The target is a DUF2147 domain-containing protein from Gammaproteobacteria.

Target sequence: MKLLLRMTITLGLLVSSPALLAADLNGLWKNDEQAIWINIQFDGDSATGTVARDDADPAAVGALILKEVVADSEAWHGQIYAKKLGAFKAAELTLTSSDQLTILVKMGLFSKSVGWTRVTALPAD

Starting minibinder sequence: SYTIEDIKKAAREVPGENEELTRMAERLLRKARRFEENEDDEELEREIERDFAELSEKALDLLGV

Folding the sequences together gives this model.
């Protein structure tokens, strides 16, 4: 019974599911509370995120902020860099719309949600 | 509301890289263990609630991205 279910899943999910999820999250995102922009890019079934712009810390551009981001059901799970803590923490990423992303950052029983809005370009200076 | 076991778990899961969080968590754990020995101590209960609120506020500040 379990083997038949797994074979059925693999036959039905060639390219469309992983590629669609990757396309949904790929792109440039602006933090809703701070002047920080990140670029999320899938490489196969996992994504990384890098700082595209940070007005409070311009030297941070190119730094890794998201890693090991993989799809799970209707969300993604990965690790996000909490700069004040100096460590990667577990994160859950959820699209609340095509242009609105919520990242839930977790540390044991403590968690914090941060909203991000899709943008097509970095702002002009 | 949180149980005493929830509070102890939260305090143990604080990362050791941050000295202030570690000190706050250790203080909270000591008070929680004392409270388990005398659960009628209302003053200690209020201290635990206050210390947990302070720990939570600091932890959430550090999780900001």
């Amino acid at each position: 019974m379990k083997l038949l279910l797994r074979m059925t899943i693999t036959l039905g999910l060639l390219v469309s599911s992983p590629a669609l999820l990757a396309a949904d999250l790929n792109g440039l995102w602006k933090n809703d509370e701070q002047a920080i922009w990140i670029n999320i890019q899938f490489d196969g079934d996992s994504a990384t995120g890098t700082v595209a712009r940070d007005d409070a810390d311009p030297a941070a551009v190119g730094a890794l902020i998201l890693k090991e981001v993989v799809a799970d059901s209707e969300a993604w799970h990965g690790q996000i860099y909490a700069k004040k803590l100096g460590a990667f923490k577990a994160a859950e990423l959820t699209l609340t719309s095509s242009d609105q992303l919520t990242i839930l950052v977790k540390m044991g029983l403590f968690s914090k949600s941060v909203g991000w809005t899709r943008v097509t370009a970095l702002p002009a200076d | 509301s949180y149980t005493i076991e929830d509070i102890k778990k939260a305090a143990r899961e604080v990362p050791g890289e941050n000295e202030e969080l570690t000190r706050m968590a250790e203080r909270l754990l000591r008070k929680a263990r004392r409270f388990e020995e005398n659960e009628d101590d209302e003053e200690l209960e209020r201290e635990i609630e206050r210390d947990f609120a302070e720990l939570s506020e600091k932890a959430l500040d550090l999780l900001g991205v």

All structures and binding outcomes here are computed by a model rather than measured.

## Trial 1: Glu13 and Leu63

Q: The binder's Glu13 touches target Gly108 and hydrogen-bonds to the Leu109 backbone, while its Leu63 lies against target Met107, Phe110 and Ser111. What do Glu13→Arg and Leu63→Phe do?

A: Predicted binding is far worse, and the model cannot place the variant reliably. An aromatic ring may crowd the leucine's niche, though the charge reversal could also be responsible. The starting design remains the parent, the best so far, on which mutations are made.

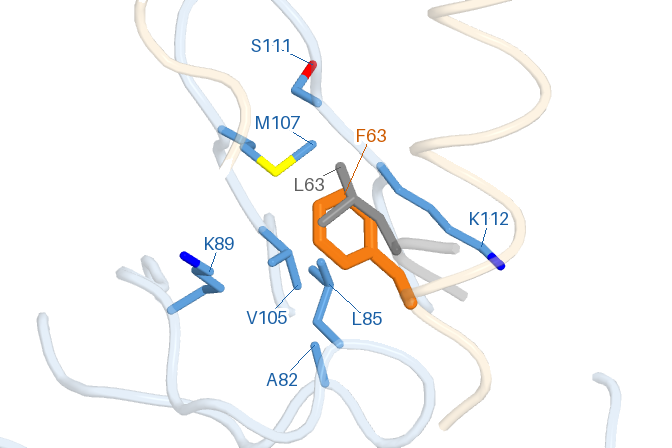
Leu63→Phe near target Met107, Ser111 and Lys112, with the old side chain gray, the new one orange and target residues blue. Here and below, any dashes link polar atoms that lie close in one sampled model; some don't hold up in repeat predictions, and the text doesn't count them.

## Trial 2: Leu60 and Asp61

Q: In the binder's third helix, Leu60 contacts target Ser111, and Asp61 forms a salt bridge with target Lys84. How do Leu60→Asp and Asp61→Glu fare?

A: Predicted binding is about unchanged, so the parent stays. Asp60 gains a salt bridge to target Lys112, but Glu61 only grazes Lys84. The two effects may cancel.

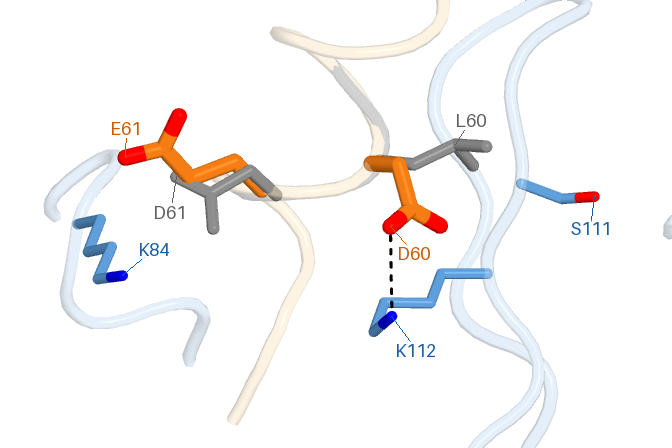
Leu60→Asp and Asp61→Glu with target Lys84, Ser111 and Lys112.

## Trial 3: Asn18 and Leu62

Q: The binder's loop residue Asn18 brushes target Leu85, and its Leu62 rests on target Lys84 and Leu85. What about Asn18→Met with Leu62→Tyr?

A: The variant is less likely to bind, by the model, and is dropped. Its placement is uncertain, but tyrosine may fit this helical patch less well than leucine.

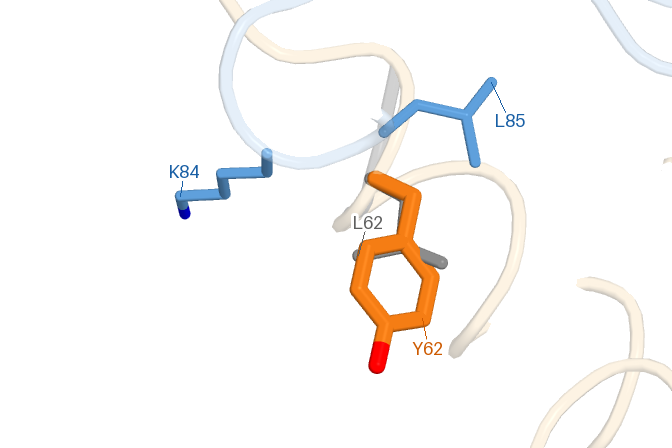
Leu62→Tyr, overlaid on the parent's pose, with target Lys84 and Leu85.

## Trial 4: Lys9 and Leu55

Q: Binder Lys9 has no lasting target contact, whereas Leu55 leans on target Phe110. Do Lys9→Arg and Leu55→Thr matter?

A: The score hardly moves, and neither is kept. Arg9 reaches target Leu109 while the shorter Thr55 nearly loses Phe110, plausibly an even trade.

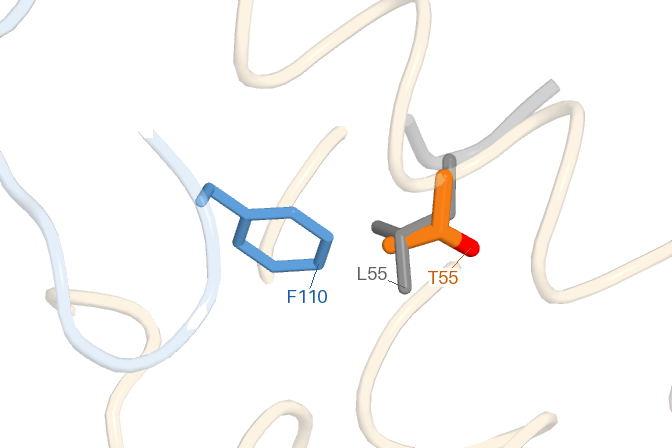
Leu55→Thr beside target Phe110.

## Trial 5: Pro15 and Val65

Q: Binder Pro15 touches target Leu85 and Met107. The terminal Val65 contacts target Ile80 and makes a backbone hydrogen bond to Asn31. What follows from Pro15→Trp and Val65→Ile?

A: Binding is computed to be similar, and the parent stands. The binder shifts: Trp15 meets target Phe110, and the new isoleucine touches Ile80 and Val114, its backbone now bonding to Gln34. The contacts seem rearranged with no net benefit.

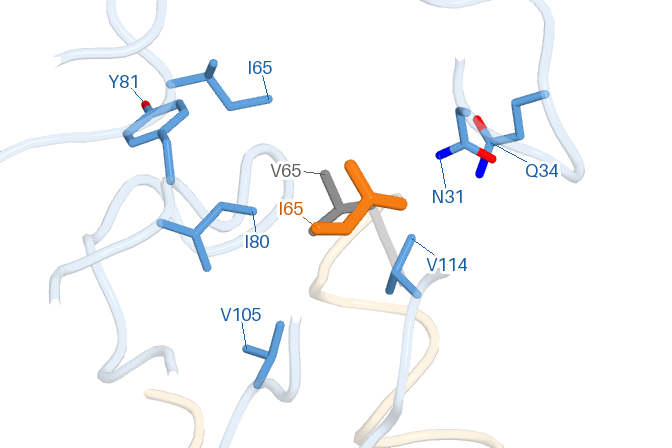
Val65→Ile with target Asn31, Gln34, Ile80 and Val114.

## Trial 6: Leu55 and Leu63

Q: Both of these third-helix leucines of the binder contact target Phe110. What happens with Leu55→Phe and Leu63→Pro?

A: The pair is predicted to impair binding and is discarded. No dependable pose emerges. Proline lacks the amide hydrogen a helix needs, so it may distort the helix end as well as removing leucine's packing.

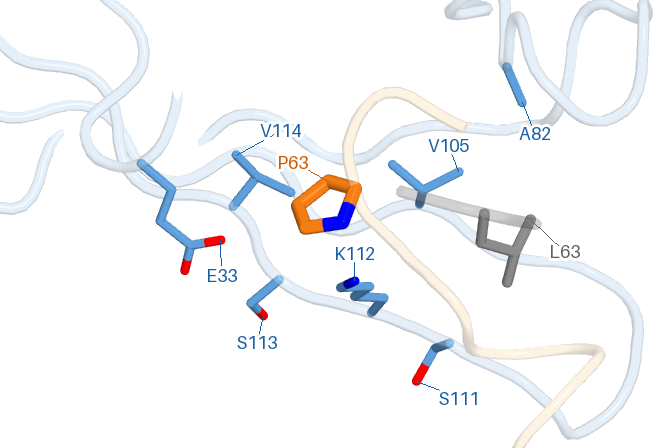
Leu63→Pro, overlaid on the parent's pose, near target Val105, Ser111 and Lys112.

## Trial 7: Asp6 and Gly64

Q: Binder Asp6, in the first helix, skims target Leu109, and Gly64, in the tail, skims target Lys112. How do Asp6→Ile and Gly64→Ser compare?

A: This variant is predicted to bind better and becomes the parent. Ser64 hydrogen-bonds to Lys112. Ile6 still only skims Leu109, but binder Lys9 now rests against it, while binder Phe52 eases off target Phe110. The new bond may help, as may removing a charge near a hydrophobic residue.

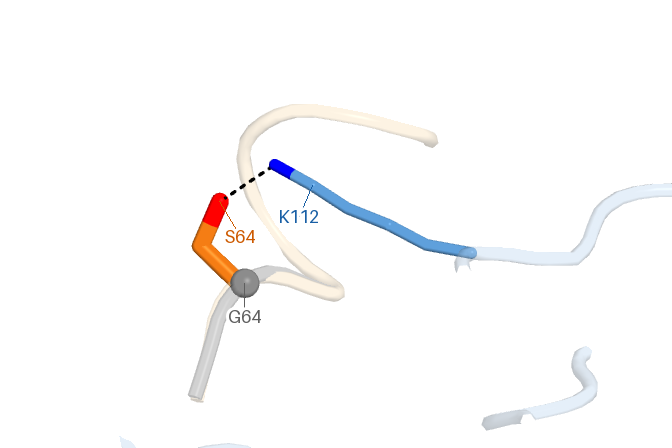
Gly64→Ser beside target Lys112.

## Trial 8: Glu17 and Asp61

Q: The binder's loop residue Glu17 pairs with target Lys89, as Asp61 does with target Lys84. What do Glu17→His and Asp61→Arg bring?

A: The change is computed to be unfavorable and is not kept. His17 hydrogen-bonds to Lys89 and touches target Met107, while Arg61 scarcely reaches Lys84. Losing both salt bridges and putting a positive charge near a lysine probably explains the cost.

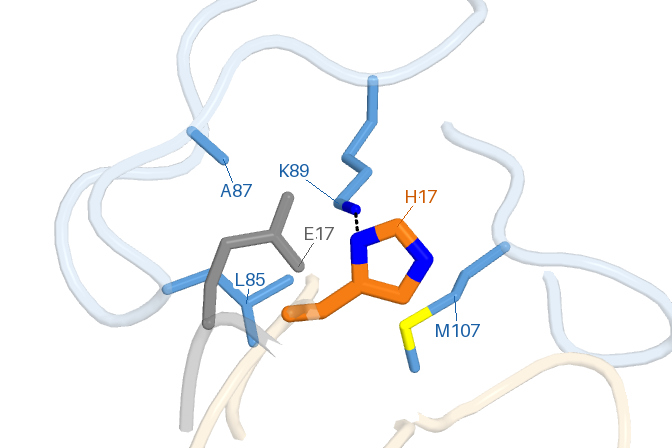
Glu17→His with target Leu85, Lys89 and Met107.

## Trial 9: Ile6 and Ala10

Q: Binder Ile6 lightly touches target Leu109, and Ala10 sits against Leu109 and Phe110. What is the effect of Ile6→Glu and Ala10→Glu?

A: The variant is inferior by the score, so the parent holds. Glu6 makes no stable contact. Glu10 keeps both neighbors, but binder Glu13 loses Gly108 and its bond to the Leu109 backbone. Extra acids probably suit this hydrophobic turn poorly.

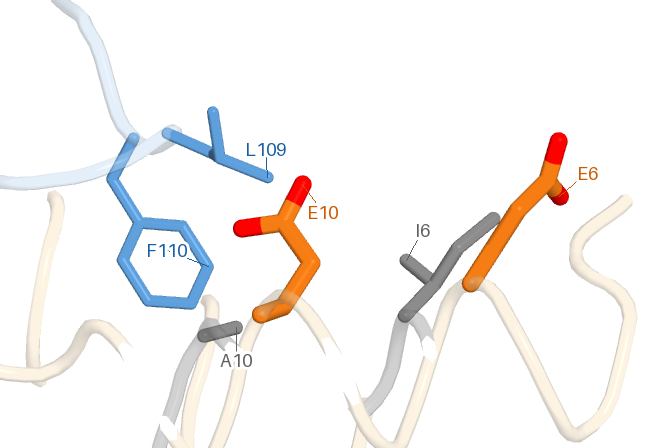
Ala10→Glu and Ile6→Glu with target Leu109 and Phe110.

## Trial 10: Ala59 and Leu63

Q: Binder Ala59 lies against target Phe110, and Leu63 now contacts target Met107, Phe110, Ser111 and Lys112. How about Ala59→Glu with Leu63→Val?

A: By the model, binding is far less likely, and the pair is dropped. With no trustworthy pose, we can only suspect that glutamate buries a charge, or that valine is too short.

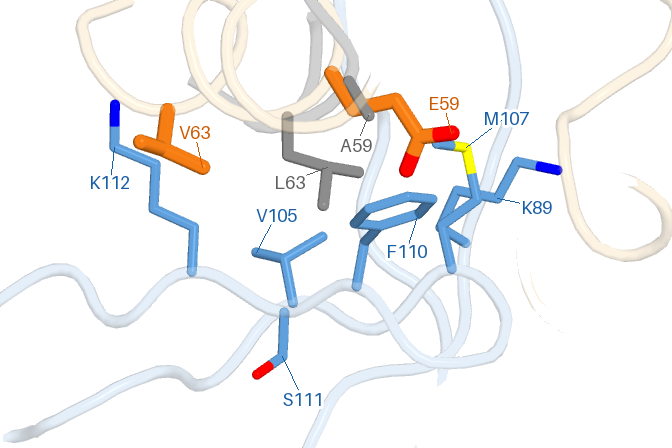
Leu63→Val and Ala59→Glu, overlaid on the parent's pose, near target Met107, Phe110 and Lys112.

## Trial 11: Phe52 and Leu60

Q: Binder Phe52 now just grazes target Phe110, and Leu60 grazes target Ser111 and Lys112. What comes of Phe52→Pro and Leu60→Tyr?

A: They are predicted to impair binding severely and are discarded. The pose is uncertain, and such light contacts explain little. A proline inside the third helix may disrupt the binder's fold.

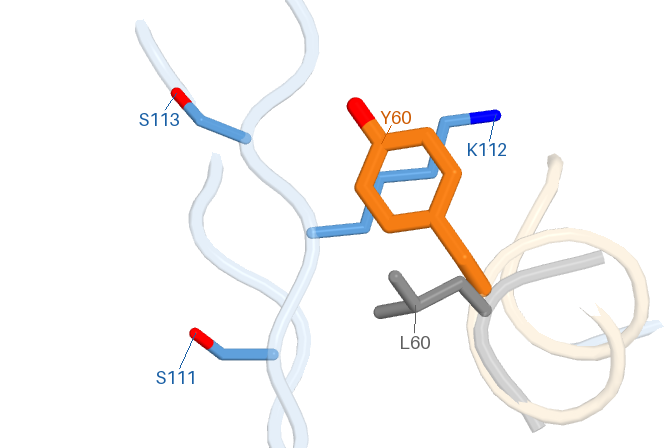
Leu60→Tyr near target Ser111, Lys112 and Ser113.

## Trial 12: Ala10 and Leu63

Q: The binder's Ala10 and Leu63 contact target Phe110 from different helices. What do Ala10→Phe and Leu63→Asp do?

A: The pair is computed to be strongly unfavorable, leaving the parent in place. The model finds no reliable arrangement. Phenylalanine may overfill alanine's space, and aspartate would bring charge into a largely nonpolar niche.

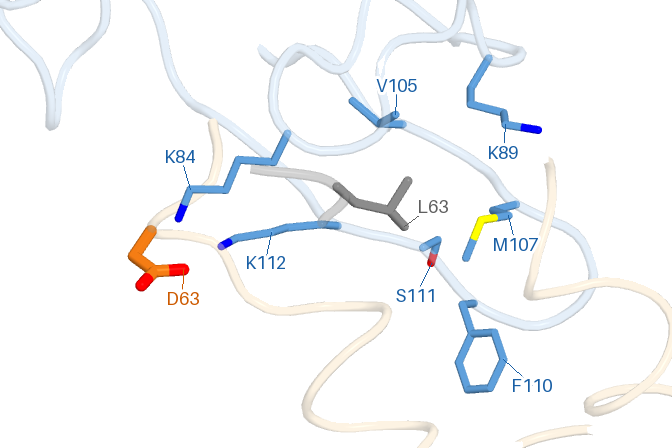
Leu63→Asp, overlaid on the parent's pose, near target Met107, Phe110 and Lys112.

## Trial 13: Glu13 and Leu60

Q: Binder Glu13 touches target Gly108 and bonds to the Leu109 backbone, while Leu60 brushes target Ser111 and Lys112. How do Glu13→Gln and Leu60→Asp fare?

A: They are predicted to improve binding, and both are carried forward. Gln13 preserves glutamate's contacts without its charge. Asp60 forms a salt bridge with Lys112, which loses its bond to binder Ser64, and binder Val14 and Phe52 settle against target Phe110. Unlike in trial 2, Asp61 is retained, so the new bridge may be a net gain.

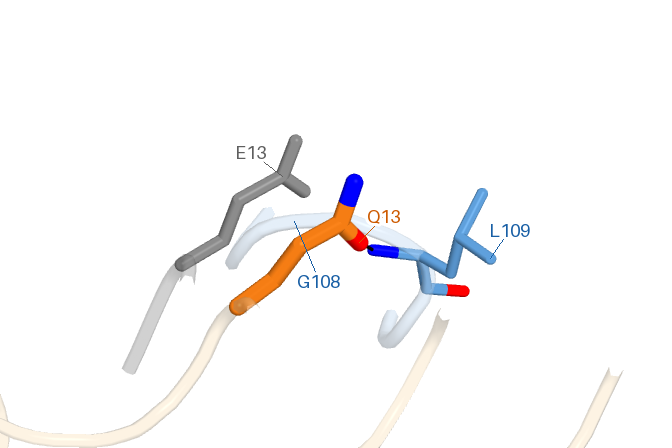
Glu13→Gln with target Gly108 and Leu109.

## Trial 14: Gln13 and Leu62

Q: Binder Gln13 holds the target's Gly108–Leu109 turn, and Leu62 rests on target Lys84 and Leu85. What about Gln13→Tyr and Leu62→Thr?

A: The variant is far inferior by the score and is set aside. Its placement is unreliable. Tyrosine may be too bulky for the turn, or threonine too short and polar to cover Leu85.

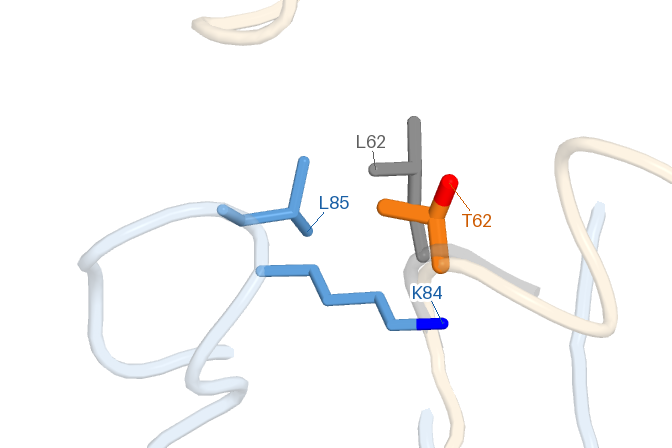
Leu62→Thr with target Lys84 and Leu85.

## Trial 15: Glu17 and Ala59

Q: Binder Glu17 pairs with target Lys89 and now touches Met107, while Ala59 sits against target Phe110. What follows from Glu17→Phe and Ala59→Phe?

A: Predicted binding falls sharply, and the parent stays. Phe17 contacts target Leu85 and Met107 but loses the salt bridge, and Phe59 contacts Met107 and Phe110. Binder Leu21, Phe52 and Leu62 lose Met107, Phe110 and Lys84, respectively, suggesting that the added bulk pries neighbors away.

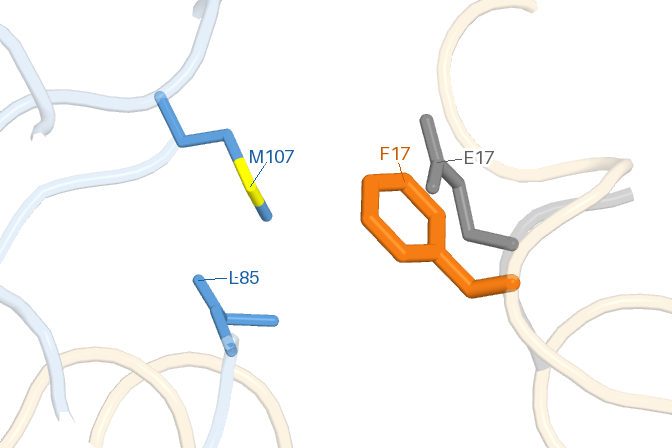
Glu17→Phe with target Leu85 and Met107.

## Trial 16: Glu17 and Ala59

Q: With the same target neighbors, Lys89 and Met107 for binder Glu17 and Phe110 for Ala59, how do Glu17→Met and Ala59→Ile compare?

A: This variant is much less likely to bind, by the model, and is dropped. Both new residues touch Met107, and Ile59 keeps Phe110. The Lys89 bridge disappears, however, as do binder Leu21's contact with Met107 and Val65's bond to target Asn31. Lost charge pairing, crowding or both could be responsible.

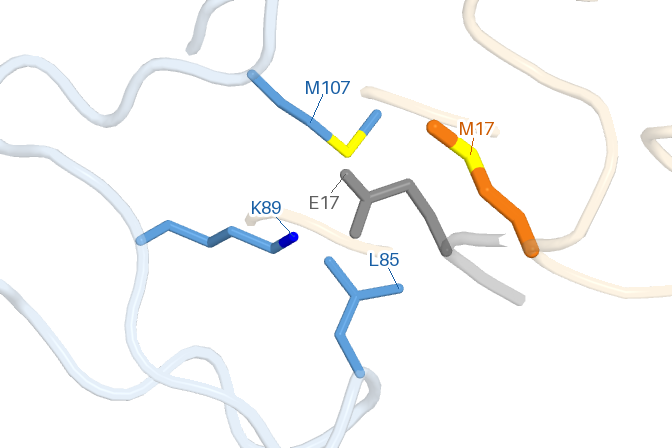
Glu17→Met with target Leu85, Lys89 and Met107.

## Trial 17: Arg12 and Gln13

Q: Binder Arg12 has no persistent target contact, and Gln13 touches target Gly108 and bonds to the Leu109 backbone. What do Arg12→Glu and Gln13→Thr bring?

A: The variant is superior by the score and becomes the parent. Thr13 keeps those interactions and also nestles against Leu109, though binder Lys9 loosens its contact there. Threonine's hydroxyl and methyl may suit a turn offering both backbone and hydrophobic surface. Glu12 makes no lasting contact, but an indirect contribution remains possible.

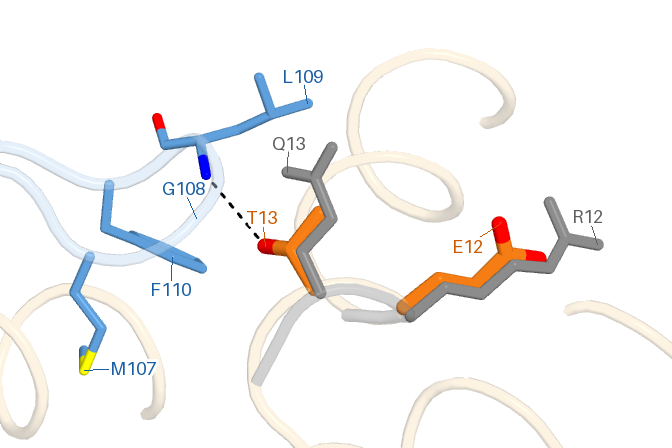
Gln13→Thr and Arg12→Glu with target Gly108, Leu109 and Phe110.

## Trial 18: Lys9 and Glu39

Q: Binder Lys9 skims target Leu109, and the loop residue Glu39 has no regular target contact. What do Lys9→Ile and Glu39→Pro do?

A: The variant is predicted to bind worse and is not kept. Ile9 still only skims Leu109, and Pro39 makes no stable contact, so the interface offers no explanation.

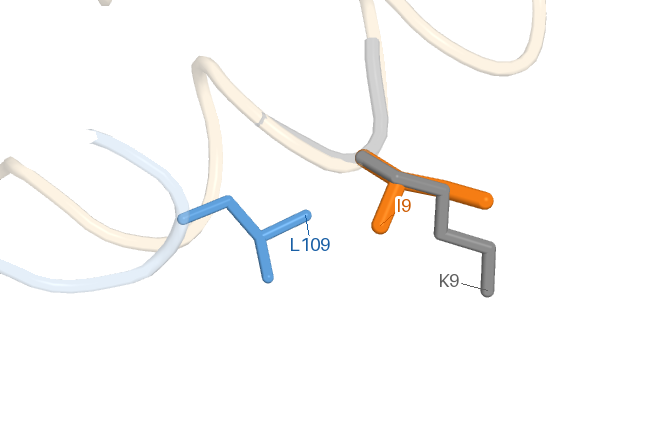
Lys9→Ile beside target Leu109.

## What the target favors

The best design comes from trial 17 and is predicted to bind far better than the start, with a confidently modelled interface. Relative to the start, it carries Asp6→Ile, Arg12→Glu, Glu13→Thr, Leu60→Asp and Gly64→Ser.

Final sequence: SYTIEIIKKAAETVPGENEELTRMAERLLRKARRFEENEDDEELEREIERDFAELSEKADDLLSV

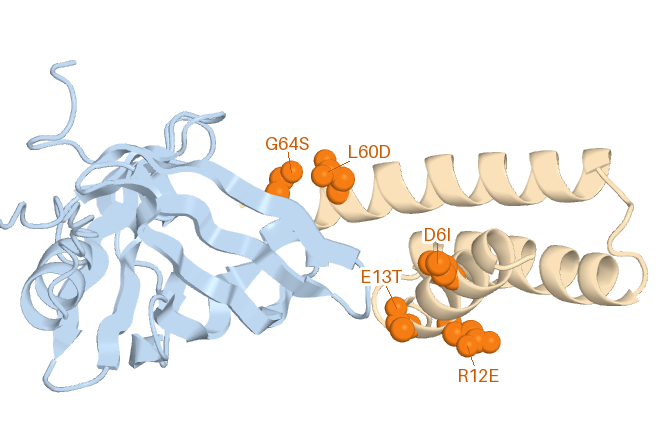
The final complex, with the target pale blue, the binder pale orange and side chains that differ from the start as orange spheres.

Because mutations came in pairs, preferences at single positions are inferences. The predictions favor a nonpolar cradle for target Phe110, made by binder Ala10, Val14, Phe52, Leu55, Ala59 and Leu63, with small side chains at 10 and 59. They also favor leucine at 62, against target Lys84 and Leu85, and at 63, which joins Leu21 on target Met107.

Around that core, the model prefers acids facing the target's lysines: Glu17 for Lys89, Asp60 for Lys112 and Asp61 for Lys84. At binder position 13 it favors a compact, neutral residue that hydrogen-bonds to the target's Leu109 backbone. The binder's terminal Val65 covers target Ile80, Ala82 and Val114, though a variant with isoleucine there scores similarly.

The predictions argue against bulk or charge at binder positions 10 and 59, replacing Leu62 or Leu63, giving up the Lys89 salt bridge, and placing proline in the third helix.